Scientist: How can a small protein grip a surface made largely of beta strands, where backbone groups need hydrogen bonds and oily side chains lie among charged ones? Our target is a DUF2808 domain-containing protein from Cyanobacteriota, paired with an 82-residue minibinder.

The target sequence: MRAYFAAAFAAASAATLCSTTLIAGLAPVQAQTCQFLAPVGGNGTTNIVLKTVGPGNPFGRPNWNTDFFVTQPYAIYKFFFTADSSVSATYPIQGYLKFTDGSNLQVINESFAPQMGTGRMWGPFPAIPGKTVSQLNFKIGASADQAATGFTYRISTMGCN

The starting binder: MKLTFPKNGVEFGYSKDSLPIIAKRLKAIAKKAGIDSDIDENMSLDELDKLQKEYSKPVSKLSEEDQDTFHIGAFILNVKKK

Predicted complex (target, then binder):
């Protein structure tokens, strides 16, 4: 028998310690200072990327991926998306945290038909202990529907501490 | 609970006509954070970037809903500036 087991069921009564919500109020504010992240391949004038979904490319890379630099550690990450046109199509949409060790974590995996004048925010996604995020990735595309090309959208990402 | 996390994220709508409403809401959130701001729908991209940096810490003390609304609103104002 271990003290951990006793601590485990005492942790249920330590839910009264959650009444120390003052921790959030007292905490040396891990103030959520947020920054929109710079896109890979940007010219430094904006952190918002405007793209039109293109067709697949058997000779190279399609334009379905957008990457953003993470140049310092953040506690949480967010993705921001707007539909800037309407296409009657369902798009597969993925988002990733990319780590310095070459691995990644999928944090967005859904399909939907975005309508002009609508958008999404995804997150907050926490940093992963033992991992250092080097980039965020957003992917939209690879639809079998021929109308799926020509959809125009804007994407940006944010890191907060 | 009007927000579904973490699966689907927060959906929002916007239009050119909603920019003044969004700016007014951001101004109200800033005031909740103790800041009398001059946020309006005509702010340049550079001005919005400076305000996001300056306001992040005070806004971080607000509810999660107010923080998300502020960040979404800032993104929308930024998107509509050419």
């Amino acid at each position: 028998m271990r003290a951990y087991f006793a601590a485990a069921f005492a942790a249920a009564s330590a839910a009264t310690l959650c009444s120390t919500t003052l921790i959030a109020g007292l905490a040396p504010v891990q103030a959520q200072t947020c920054q929109f992240l710079a896109p890979v391949g940007g010219n430094g004038t904006t952190n918002i990327v405007l793209k039109t979904v293109g067709p697949g490319n058997p000779f190279g890379r399609p334009n379905w991926n957008t990457d953003f630099f993470v140049t310092q550690p953040y506690a949480i990450y967010k993705f921001f998306f707007t539909a800037d046109s309407s296409v009657s199509a369902t798009y597969p949409i993925q988002g990733y945290l990319k780590f310095t060790d070459g691995s990644n974590l999928q944090v967005i995996n859904e399909s939907f038909a975005p309508q002009m004048g609508t958008g999404r925010m995804w997150g907050p996604f926490p940093a992963i202990p033992g991992k250092t995020v080097s980039q965020l990735n957003f992917k939209i595309g690879a639809s079998a529907d021929q109308a799926a090309t020509g959809f125009t959208y804007r994407i940006s990402t944010m890191g907060c501490n | 609970m009007k927000l579904t996390f973490p699966k689907n994220g927060v959906e929002f709508g916007y239009s050119k006509d909603s920019l003044p409403i969004i700016a007014k809401r951001l101004k109200a959130i800033a005031k909740k954070a103790g800041i009398d701001s001059d946020i309006d729908e005509n702010m340049s991209l550079d001005e919005l970037d400076k305000l996001q940096k300056e306001y992040s810490k005070p806004v971080s003390k607000l509810s999660e809903e107010d923080q998300d609304t502020f960040h979404i609103g800032a993104f929308i104002l930024n998107v509509k500036k050419k």

Colleague: Every structure and binding outcome here comes from computational prediction, and none is measured. Each variant is built on and compared with the reference, the best binder so far.

Scientist: Is K to Q at position 82 predicted to let the binder engage the target more strongly?

Colleague: Yes, predicted binding is stronger, and this becomes the reference. At the binder's tail, lysine only grazes target R154, whereas glutamine hydrogen-bonds to target T46 and rests against I48. Removing a positive charge near an arginine may also help.

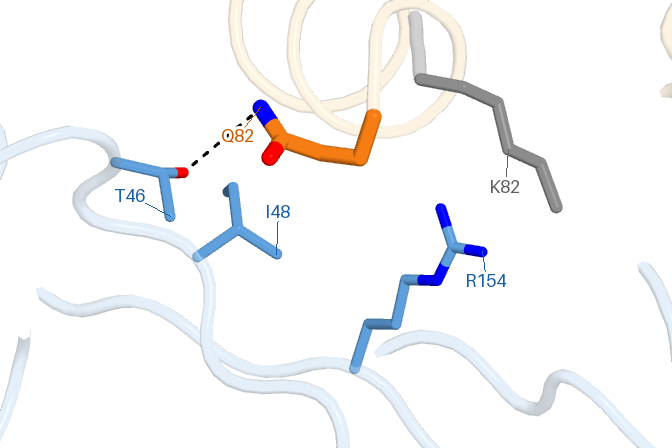
K to Q at position 82, with the old side chain gray, the new one orange, and target T46, I48 and R154 blue. Throughout, dashed lines are the polar contacts of just the one model drawn; the text counts only contacts that most of the models share.

Scientist: Is G to S at position 13 tolerated without loss of predicted affinity?

Colleague: Yes, computed affinity even improves, so serine stays. Glycine in the binder's second strand skims target G117 and T118, while serine settles against T118. Neighbouring binder Y14 gains a hydrogen bond to target T82, perhaps because serine steadies the strand.

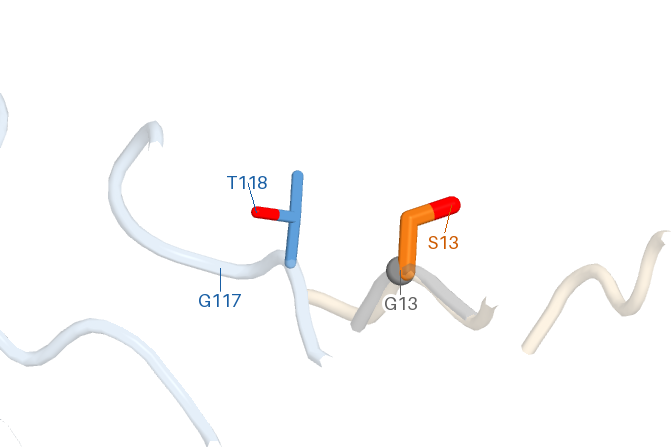
G to S at position 13, beside target G117 and T118.

Scientist: Is I to R at position 72 a predicted gain-of-affinity mutation?

Colleague: No, it sharply reduces predicted affinity. Isoleucine in the binder's third helix lies against target M121; arginine gives that up and hardly reaches target F80. A charge probably suits this oily patch poorly.

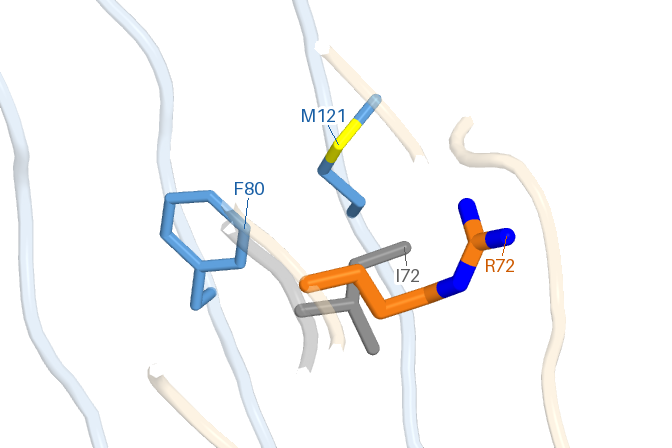
I to R at position 72, beside target F80 and M121.

Scientist: Are S to D at position 13 and H to E at position 71 together expected to enhance or reduce affinity?

Colleague: They are expected to reduce it greatly. Aspartate loses serine's contact with target T118. In the third helix, glutamate replaces histidine's hydrogen bond to target K78 with a salt bridge and loses target C34. The binder shifts, and its V10 loses backbone pairing with target M121. This pair cannot tell us which mutation is responsible.

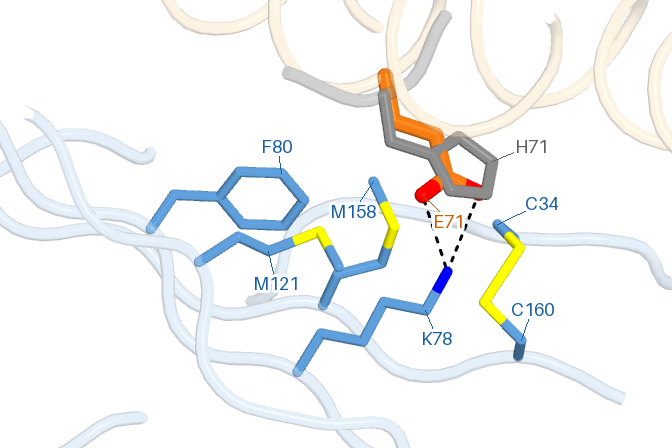
H to E at position 71, among target C34, K78, F80, M121, M158 and C160.

Scientist: Will K to G at position 53 strengthen the modelled binding?

Colleague: No, modelled binding weakens. Lysine in the second helix brushes target T33, C34 and Q35, and glycine makes no lasting contact. Those contacts are light, so glycine's tendency to loosen helices may matter too.

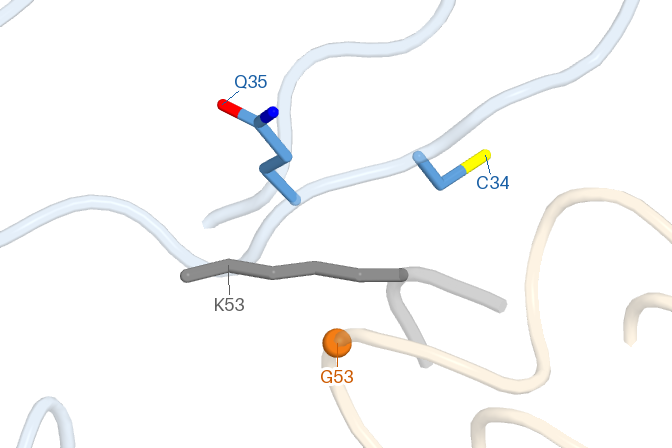
K to G at position 53, beside target C34 and Q35.

Scientist: Are N to H at position 8 and Y to F at position 14 tolerated without loss of predicted affinity?

Colleague: No, predicted affinity falls steeply. In a binder loop, position 8 loses a backbone hydrogen bond to target W122. On the strand, phenylalanine keeps the backbone pairing with target G117 but lacks the hydroxyl that bonds to target T82. Either loss could contribute.

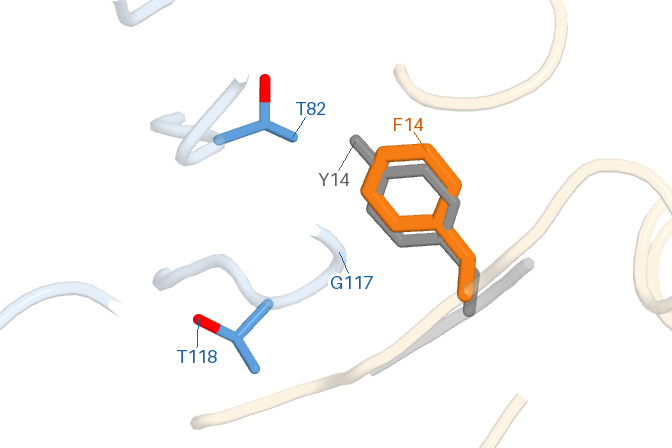
Y to F at position 14, beside target T82, G117 and T118.

Scientist: Does N to M at position 78 bring a computed gain in affinity?

Colleague: Yes, computed affinity improves, and methionine joins the reference. Asparagine in the third helix touches target I48, while methionine reaches both I48 and F36. A longer, nonpolar side chain seems to cover this hydrophobic pair better. Binder Q52 and S60 also gain hydrogen bonds to the target backbone.

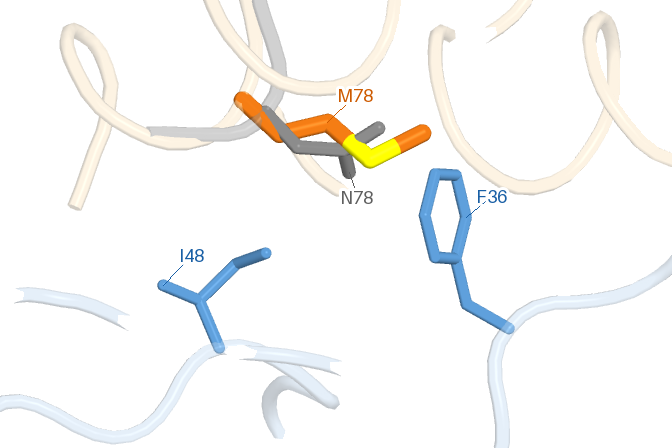
N to M at position 78, beside target F36 and I48.

Scientist: Is F to L at position 75 expected to be affinity-enhancing or affinity-reducing?

Colleague: It is expected to be reducing. From the third helix, phenylalanine spans target F36, I48, F80, F81, T82, I155 and S156. Leucine retains only F36, I48 and F80. It is still hydrophobic, but apparently too small to fill the ring's place.

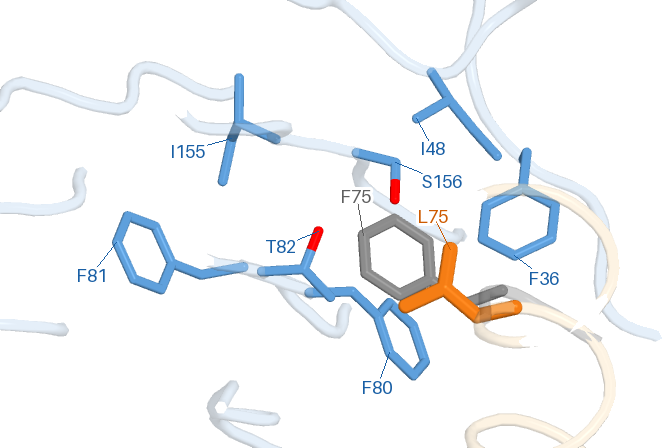
F to L at position 75, among target F36, I48, F80, F81, T82, I155 and S156.

Scientist: Is F to R at position 75 predicted to make the binder hold more strongly?

Colleague: No, the predicted hold is far weaker. Arginine keeps contact with target F36, I48 and F80, and hydrogen-bonds to T82, S156 and the backbone of F80 and R154. Those bonds probably cannot repay the cost of burying a charge and losing the ring.

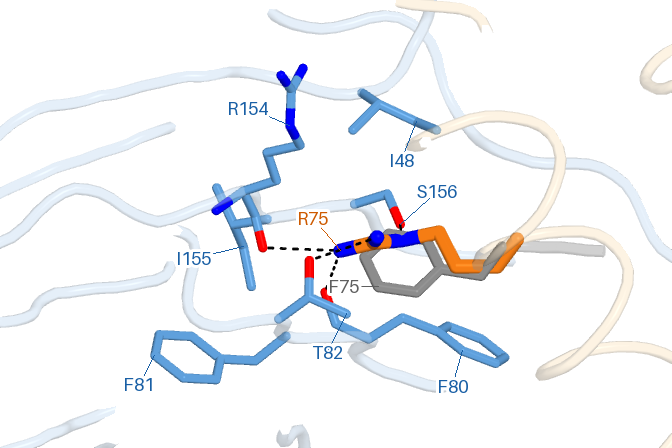
F to R at position 75, among target I48, F80, F81, T82, R154, I155 and S156.

Scientist: Does the binder tolerate S to R at position 56 without losing modelled affinity?

Colleague: No, modelled affinity drops. In the second helix, arginine preserves serine's contacts with target T33 and C34 and adds a hydrogen bond to Q35. However, binder Q52 loses its bond to target C34, and binder K53 leaves target Q35. The larger side chain may displace its neighbours.

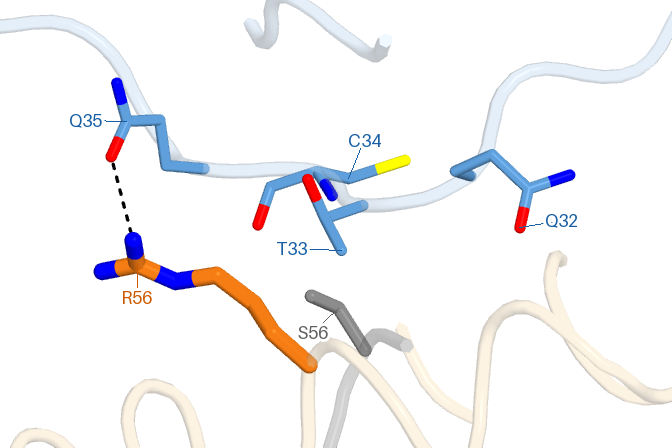
S to R at position 56, beside target Q32, T33, C34 and Q35.

Scientist: Do F to M at position 12 and D to Y at position 46 give a predicted affinity gain?

Colleague: Yes, predicted affinity improves, and both carry forward. The local contacts don't explain why. Methionine keeps the strand's backbone bond to target G119 but loses the ring's packing against G119 and R120. In the second helix, aspartate grazes target T45, while tyrosine has no steady partner. Elsewhere, binder N8 gains backbone pairing with target G123, and binder L45 meets target T46. Neither mutation can take the credit alone.

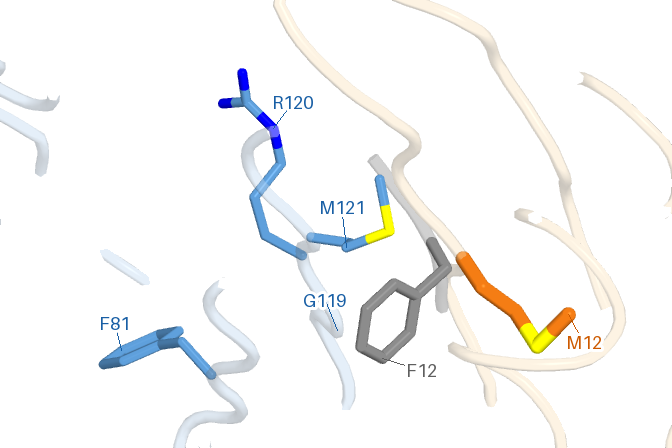
F to M at position 12, beside target F81, G119, R120 and M121.

Scientist: Is H to E at position 71, by itself, expected to enhance or reduce affinity?

Colleague: It is expected to do neither, so the reference keeps histidine. Both residues lie against target F80 and M158. Glutamate forms a salt bridge with target K78 as binder D68 loses its own, possibly an even trade. That points to aspartate 13, or the combination, in the earlier paired variant, although the reference has since changed.

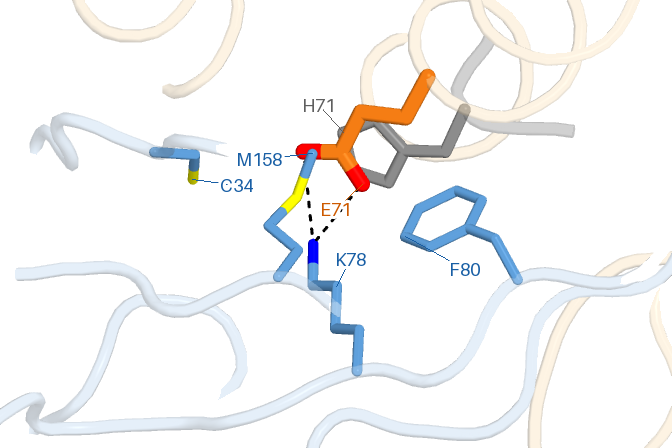
H to E at position 71, among target C34, K78, F80 and M158.

Scientist: Will Y to F at position 14 with V to L at position 79 strengthen the computed binding?

Colleague: No, computed binding is weaker. Phenylalanine again loses the hydrogen bond to target T82. Leucine in the third helix keeps valine's contacts with target I48, T82 and R154, but binder Q82 exchanges its bonds to target I48 and R154 for one to T46. Both variants with F14 fare worse, though neither isolates it.

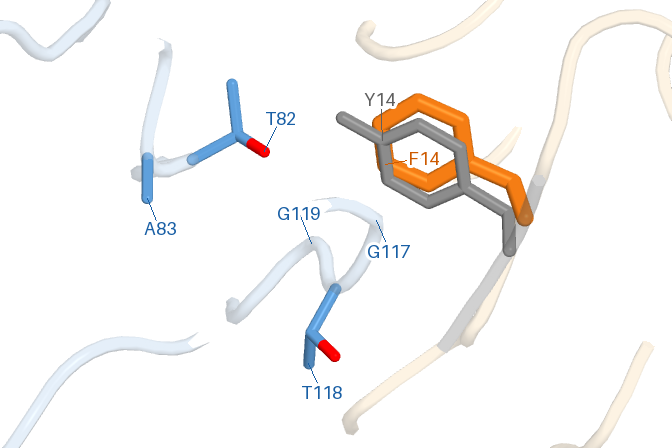
Y to F at position 14, beside target T82, A83, G117, T118 and G119.

Scientist: Does the current reference tolerate F to R at position 75 without loss of predicted affinity?

Colleague: No, the predicted loss is again large. This time the binder cannot be placed reliably, so there are no new contacts to interpret. The result fits a preference for phenylalanine's broad nonpolar surface.

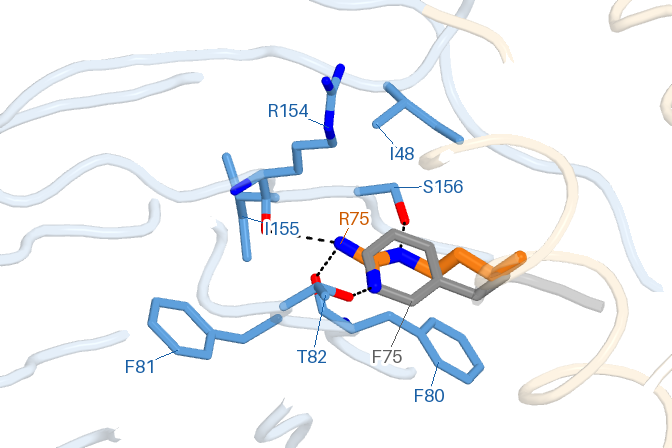
F to R at position 75, with target I48, F80, F81, T82, R154, I155 and S156.

Scientist: Is S to Y at position 60 a predicted gain-of-affinity mutation?

Colleague: No, it greatly reduces predicted affinity. Serine in the second helix sits against target Q32 and hydrogen-bonds to its backbone. Tyrosine finds no stable contact, and binder L45 and K53 lose packing as well. The ring may be too bulky for so close an approach.

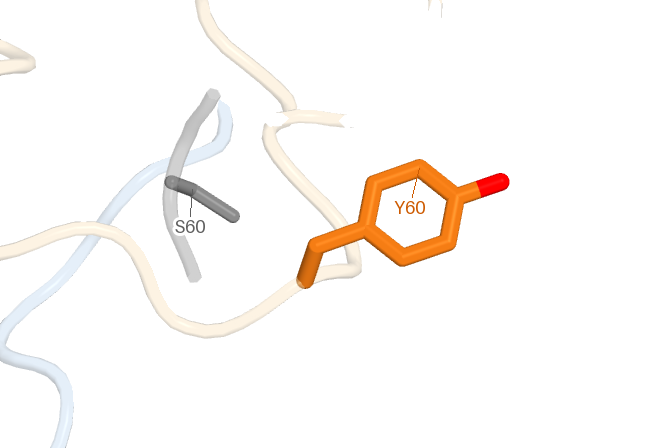
S to Y at position 60, with the old binder overlaid on the new pose and no target residue near enough to draw.

Scientist: Which design comes out best overall?

Colleague: The one carrying M12, S13, Y46, M78 and Q82. It is predicted to bind far better than the start, and its interface is modelled with confidence.

Its sequence: MKLTFPKNGVEMSYSKDSLPIIAKRLKAIAKKAGIDSDIDENMSLYELDKLQKEYSKPVSKLSEEDQDTFHIGAFILMVKKQ

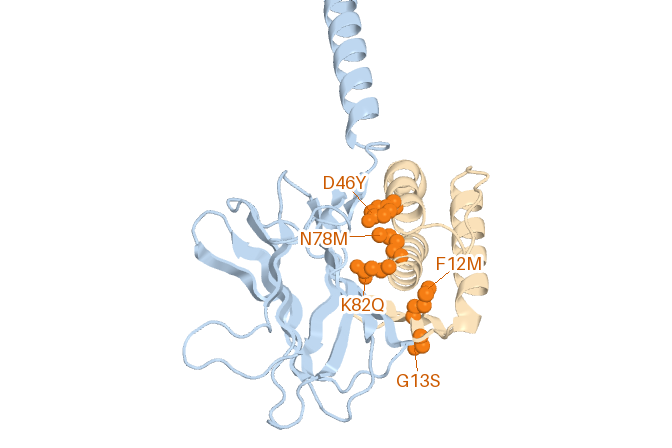
The final complex, with the target pale blue, the binder pale orange, and side chains that differ from the start as orange spheres.

Scientist: What does this target want from a binder?

Colleague: The predictions favor a nonpolar face on the third helix: I72 against target F80 and M121, the broad ring of F75 across the sheet, and M78 reaching target F36 and I48. Nearby, binder position 71 accepts histidine or glutamate beside target K78.

They also favor a binder strand whose positions 10, 12 and 14 pair with the backbone of target M121, G119 and G117, with serine at 13 and probably tyrosine at 14. Binder M12 and Y46 are supported only as a pair. Small serines at binder positions 56 and 60 suit the target backbone at C34 and Q32, and neutral glutamine suits the tail.

They disfavor arginine at binder positions 72 and 75, the smaller leucine at 75, glycine at 53, and bulky replacements at 56 and 60. Extra hydrogen bonds need not raise predicted affinity when they come at the expense of existing packing.